Scientist: The target is 3-hydroxybutyryl-CoA dehydratase from an unclassified Oleiphilus, possibly just one domain of it: MRVLENITYDELRVSDYATFTKTLSDENLVLFAATNGEMPLSALSVDAAKKNVYDDTVGYGMWASSLISTAFDKVIPGPGSIYLDQNLSFKRKVELGDTLTVKLTVLQKLENHRVLFQCDVSNQDGEVVVNGESTVIAPIDKISVDQQSLPRVHIKN

The starting minibinder is: DDDDDEITISQKVDFLDDGRVHIRSVGTLEGPDGSTKEVVKEVTVPAKYQKFIQKILNFLMFLILTELLS

This is the structural model for those sequences.
């Protein structure tokens, strides 16, 4: 059993970083669409997502953004983090089968437990897909979260 | 990629003096010719929704991307 531990404001240092890597699969795309939540599962398919392209761009952009969120929530600073500001530029489309690496780097520690992070998402070829900056409130207290308590969603297809 | 527009998303969360949380998201689509389209989505919610801020941000981003690319 793994326990998620946070990194508190006092523990964070400028230039600290963490990475998080995930490969986009058909199953991840369908799961992501279902959990963000408004399409019936019977309506989701890779073929439908490719129709007229804008569904592809929305789905892939949301996928890349969700990886940044996951990295903040699970890796650095982890549980207890609160988003304040986020400025992201989407530089390149993500394609099915891409392996994306999120890198979150502490740029500056600010007043009131705020921390400015540089956010970079790159693909398997080292090309930038998304970049930008985010400000979060880092947790003050050490928190441990049992991974068993996290919700799961089951997908048929 | 060389035909793709450039998209930026800017999101800001403000904790108001009366305890409410104001969330504003702005999406900008810049075409290769320098033309722009902007979509703004914002909401103000009671303080008890602080634990849902990330989900609200993701939902506003979804709405913005859908409108920018429609």
């Amino acid at each position: 059993m793994r326990v998620l531990e946070n990194i508190t404001y006092d523990e964070l240092r400028v230039s600290d970083y963490a990475t998080f890597t995930k490969t986009l699969s058909d199953e991840n795309l369908v799961l992501f669409a279902a959990t963000n939540g408004e399409m019936p599962l019977s309506a989701l398919s890779v073929d439908a997502a490719k129709k007229n392209v804008y569904d592809d761009t929305v789905g892939y952009g949301m996928w890349a953004s969700s990886l940044i969120s996951t990295a903040f929530d699970k890796v650095i600073p982890g549980p207890g983090s609160i988003y304040l500001d986020q400025n992201l530029s989407f530089k390149r489309k993500v394609e099915l089968g891409d392996t994306l690496t999120v890198k979150l780097t502490v740029l500056q520690k600010l007043e009131n437990h705020r921390v400015l992070f540089q956010c970079d998402v790159s693909n398997q070829d080292g090309e930038v897909v998304v970049n930008g900056e985010s400000t979060v409130i880092a947790p003050i207290d050490k928190i441990s979260v049992d991974q068993q308590s996290l919700p799961r969603v089951h997908i048929k297809n | 990629d060389d035909d793709d527009d450039e998209i930026t998303i800017s999101q800001k969360v403000d904790f108001l003096d009366d305890g409410r949380v104001h969330i504003r998201s702005v999406g900008t689509l810049e075409g290769p010719d320098g033309s722009t389209k902007e979509v703004v989505k914002e909401v103000t919610v009671p303080a008890k929704y602080q634990k849902f801020i990330q989900k609200i941000l993701n939902f506003l981003m979804f709405l913005i991307l859908t409108e920018l690319l429609s």

Colleague: Every structure and binding outcome here comes from a model, and none is measured.

Scientist: The first trial makes D4E and Q11L in the binder. Loop residue D4 grazes target K93, and strand residue Q11 pairs backbones with target Q86. Can I order this without worrying about losing binding?

Colleague: No, predicted binding drops. E4 has no steady contact, while L11 keeps the pairing and rests against Q86. That polar neighbor may suit glutamine better, but either substitution could be responsible. The starting design remains the parent sequence.

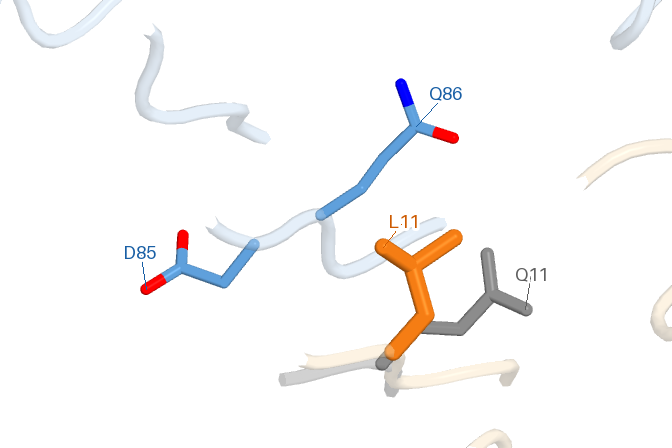
Q11L beside target D85 and Q86, with the old side chain gray, the new one orange and target residues blue. Each close-up shows one of several predicted models, with close polar atoms joined by dashes; the text counts only contacts that most of the models share.

Scientist: Next come D1L, I53V and F59M. Loop residue D1 and helix residue F59 make no lasting contact, and I53, also helical, brushes target Y83. Weaker or stronger partner?

Colleague: Apparently neither, in the model. L1 lies against target T57 and makes a backbone hydrogen bond to it, while V53 and M59 stay peripheral. The parent sequence stands.

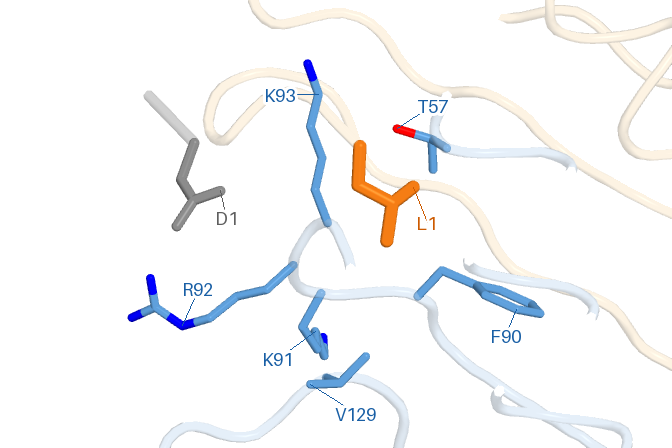
D1L near target T57, F90 and K91, with the old binder overlaid on the new pose.

Scientist: In the strand, I9 pairs with target L88 and leans on F90, while K12 skims target L84 and D85. What is the binding consequence of I9L with K12R?

Colleague: None, as predicted. Both conservative replacements keep their contacts. Binder E6 loses its salt bridge to target K91, suggesting that bridge is dispensable. Neither substitution is kept.

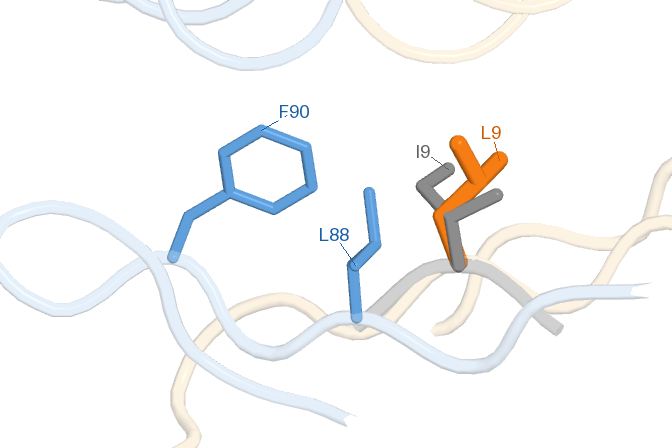
I9L beside target L88 and F90.

Scientist: Would D1Q with L69I be a gain or a loss? D1 is free, and helix residue L69 touches target T57.

Colleague: Neither one, computationally. Q1 stays free and I69 settles against target V58, apparently an equivalent hydrophobic contact. The parent sequence is unchanged.

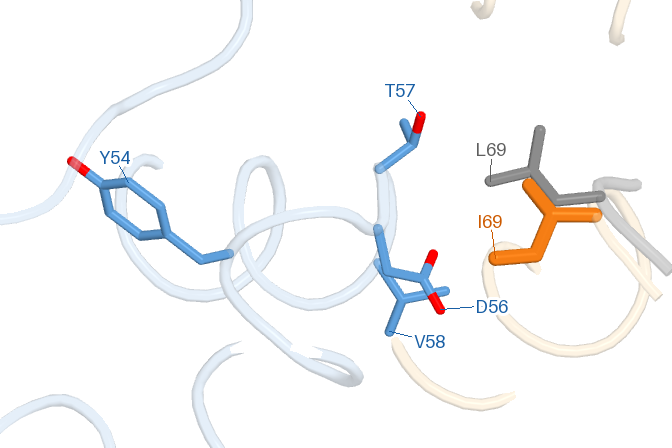
L69I near target T57 and V58.

Scientist: Now D1N, V13I and F62R. D1 is unengaged, strand residue V13 pairs with and touches target L84, and helix residue F62 meets target E38, V58 and M62. Can I order it safely?

Colleague: Yes, predicted binding holds steady, though the parent sequence stays. N1 is unengaged, and I13 adds contact with target Y83. R62 keeps M62 and forms a salt bridge with E38, perhaps offsetting the lost aromatic packing.

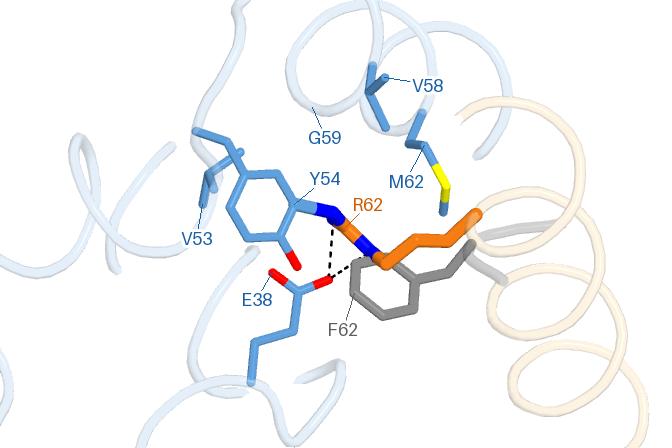
F62R near target E38, V58 and M62.

Scientist: Is V13Y with L65I a weaker or stronger partner? V13 sits on target L84, and helix residue L65 on target V58 and M62.

Colleague: Weaker, the prediction suggests, so it is dropped. The model cannot place this binder reliably, so contacts offer no explanation. Tyrosine's bulk or isoleucine's branching in a helix might be at fault.

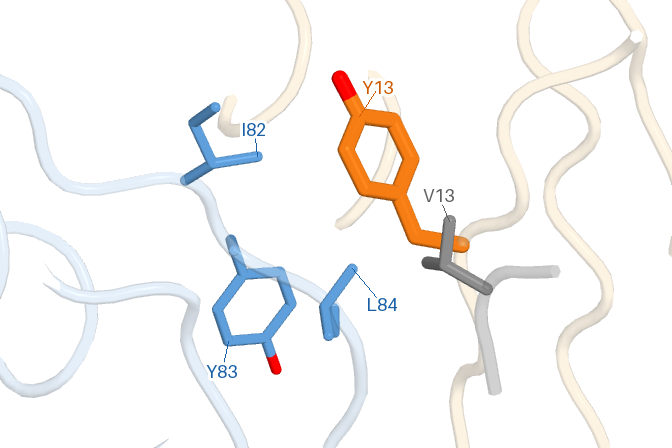
V13Y with target I82, Y83 and L84.

Scientist: Give me a verdict on I7L, S10L and K55L. In the strand, I7 pairs with and touches target F90, and S10 hydrogen-bonds to target N87. Helix residue K55 has no stable partner.

Colleague: Unchanged, by prediction. L7 keeps F90 and adds target Y60, L10 trades the hydrogen bond for packing against N87, and L55 stays clear. The serine's bond looks replaceable. Nothing carries forward.

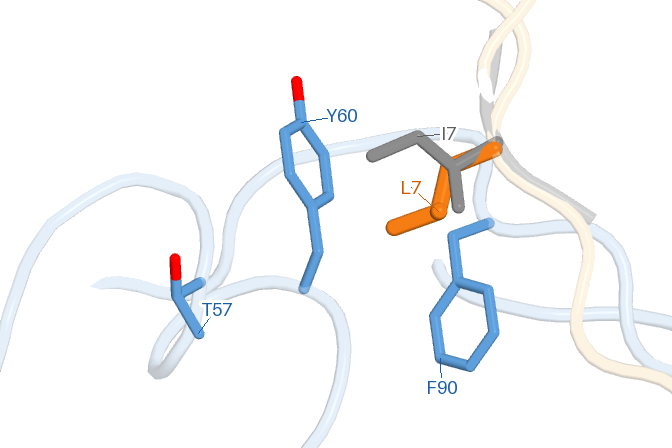
I7L near target Y60 and F90.

Scientist: Gain or loss for D4Q, T8D and Q11K? D4 grazes target K93, strand residue T8 rests on target S89, and Q11 pairs with target Q86.

Colleague: A large predicted loss, with no trustworthy pose to interpret. Aspartate is a poor strand former and two new charges enter the pairing strand, but the cause is uncertain. We keep the parent sequence.

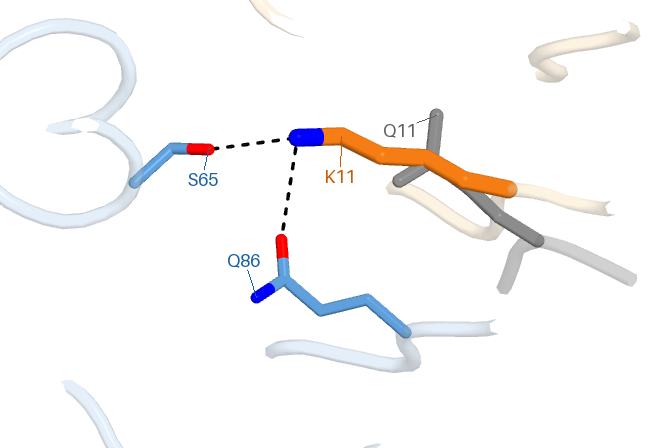
Q11K with target S65 and Q86.

Scientist: Strand residue F15 lies against target L84. Can I order F15Y without losing binding?

Colleague: Yes, predicted binding improves. Y15 touches target I82 as well as L84 and hydrogen-bonds to the backbone of Y83. The added hydroxyl probably anchors this end of the strand. This becomes the parent sequence.

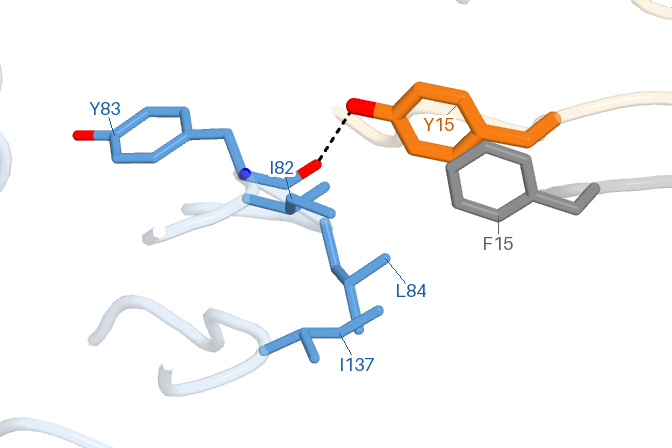
F15Y beside target I82, Y83 and L84.

Scientist: T8 rests on target S89. Does T8S make a weaker or stronger partner?

Colleague: Neither, the model suggests. S8 only brushes target L88 and S89, so threonine's methyl group seems to contribute little. T8 stays.

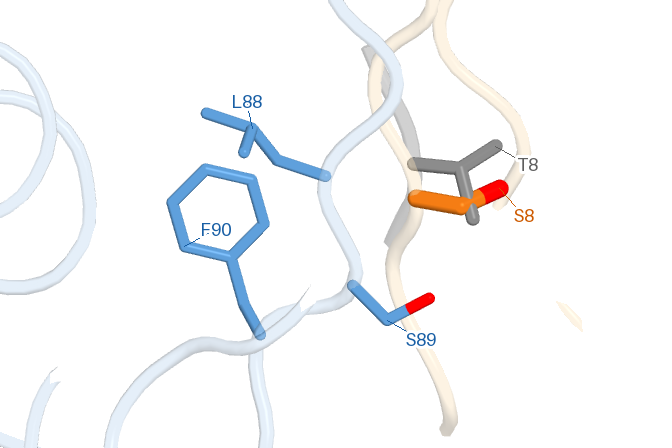
T8S near target L88, S89 and F90.

Scientist: A verdict on F62K with L65K? F62 contacts target E38, V58 and M62, and L65 now contacts target V58 and F90.

Colleague: Decline, in the prediction. K62 retains only M62, and K65 only V58. Binder K55 gains a hydrogen bond to target T35's backbone, but binder I7 and Q54 lose packing against target F90 and Y83, respectively. Two charges probably suit this largely hydrophobic patch poorly, although arginine was tolerated at 62. Both are discarded.

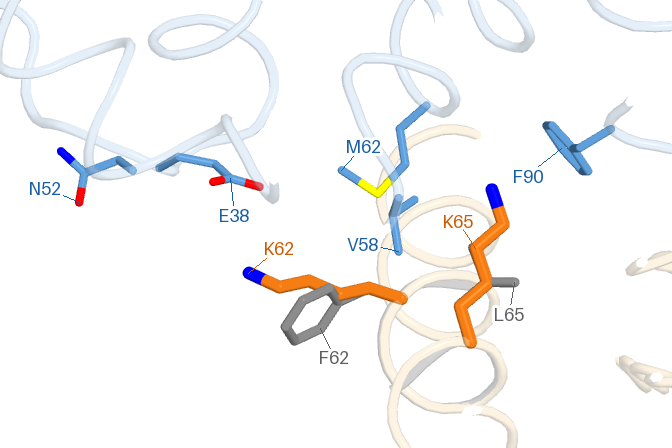
F62K and L65K near target E38, V58, M62 and F90, with the old binder overlaid on the new pose.

Scientist: Would Q54P, M61Q and F62Y in the helix be a gain or a loss? On the target, Q54 touches S69 and Y83, M61 touches M62, S65 and F90, and F62 touches E38, V58 and M62.

Colleague: A predicted gain, and all three enter the parent sequence. P54 sits on Y83, Q61 hydrogen-bonds to S65, and Y62 lies against target T57. Giving the serine a polar partner may help, but no substitution can be credited alone.

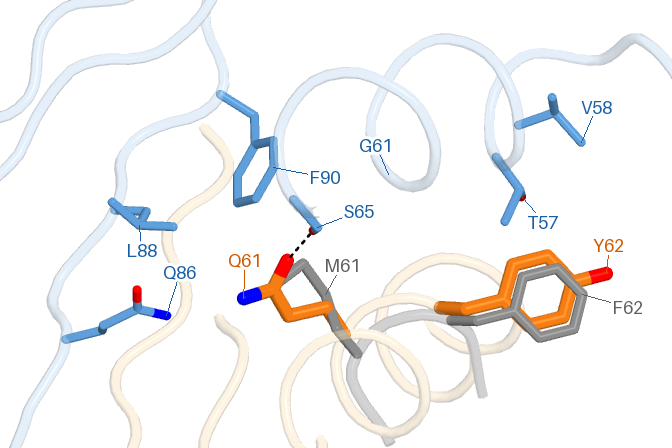
F62Y and M61Q near target T57, V58 and S65.

Scientist: Y15 touches target I82 and L84 and bonds to the Y83 backbone. Can I order Y15F without worry?

Colleague: No, predicted binding falls sharply. F15 keeps both packing contacts but lacks the hydrogen bond, which strongly suggests the hydroxyl is what matters. Y15 stays.

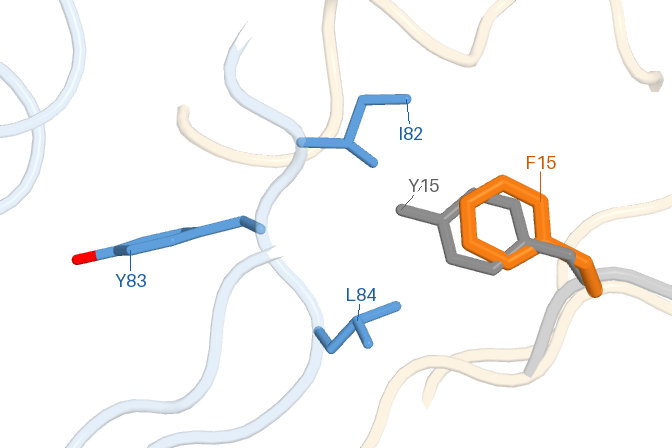
Y15F beside target I82, Y83 and L84.

Scientist: Is Q11A with I53Y weaker or stronger? Q11 now has both backbone pairing and a side-chain hydrogen bond with target Q86, while I53 skims target Y83.

Colleague: Much weaker, it appears from the model. A11 keeps only the pairing, and Y53 presses against Y83. Binder S10 and Q61 also lose their hydrogen bonds to target N87 and S65. Removing glutamine may loosen this polar network, or tyrosine may crowd the helix. Both are set aside.

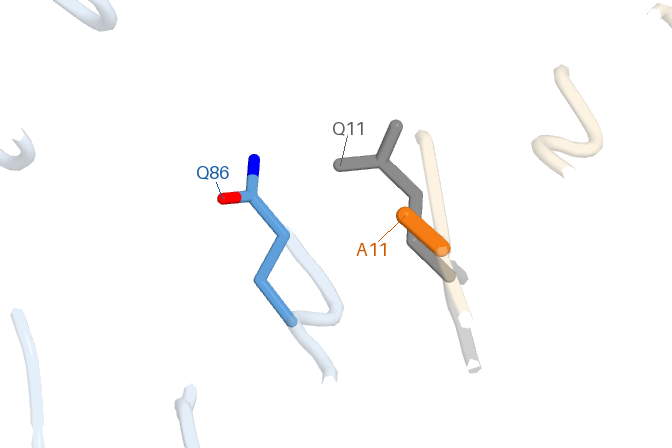
Q11A opposite target Q86.

Scientist: A verdict on D1N with P54A? D1 has no steady contact, and P54 sits on target Y83.

Colleague: Improvement, as computed, giving a new parent sequence. N1 stays free and A54 still touches Y83, so contacts don't explain it. Alanine may support the helix better than proline, though D1N could contribute.

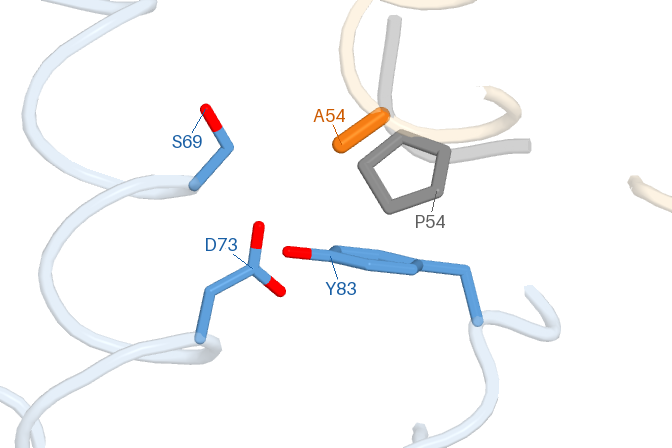
P54A near target S69, D73 and Y83.

Scientist: Gain or loss for V13I, A54P and L69N? V13 pairs with target L84 and touches it and Y83, A54 touches Y83, and L69 touches target T57.

Colleague: A predicted loss. I13 and P54 keep those contacts, while N69 shifts to target V58. Since V13I was tolerated earlier, the returning proline or the polar asparagine is the likelier cause. The parent sequence stays.

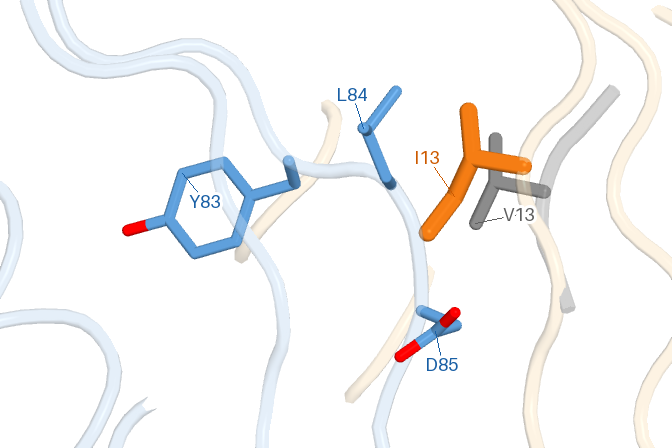
V13I beside target Y83, L84 and D85.

Scientist: Which design comes out best overall?

Colleague: The one carrying D1N, F15Y, Q54A, M61Q and F62Y, predicted to bind far better than the start, with a confidently modelled interface: NDDDDEITISQKVDYLDDGRVHIRSVGTLEGPDGSTKEVVKEVTVPAKYQKFIAKILNFLQYLILTELLS

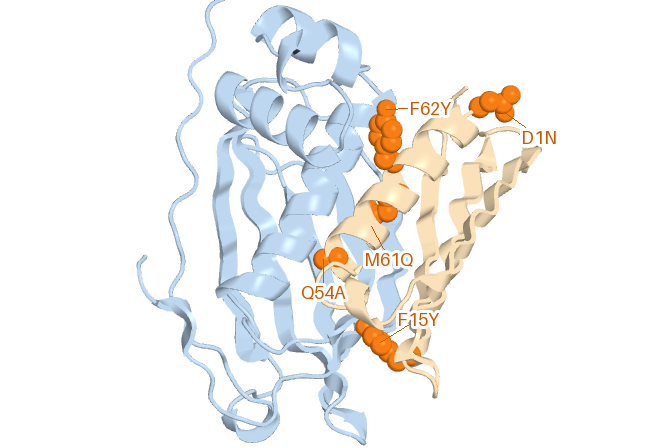
The final complex, with the target pale blue, the binder pale orange and side chains that differ from the start as orange spheres.

Scientist: So what does this target want from a binder?

Colleague: The predictions favor a strand whose positions 7, 9, 11 and 13 pair with target F90, L88, Q86 and L84, with aliphatic side chains at 7, 9 and 13. Tyrosine at 15, bonding to target Y83's backbone, is the best-supported preference. Glutamine at 11 also looks worth keeping, though it was never changed alone.

In the favored helix, I53, A54 and L57 cover target Y83, while L65 and L69 meet target F90 and T57. Polar N58, Q61 and Y62 hydrogen-bond to target S69, S65 and E38, respectively, in the final model.

The predictions argue against phenylalanine at 15. Less certainly, because these came in combinations, they disfavor new charges at 8 and 11, tyrosine at 13 or 53, lysines at 62 and 65 together, asparagine at 69, and proline in place of alanine at 54.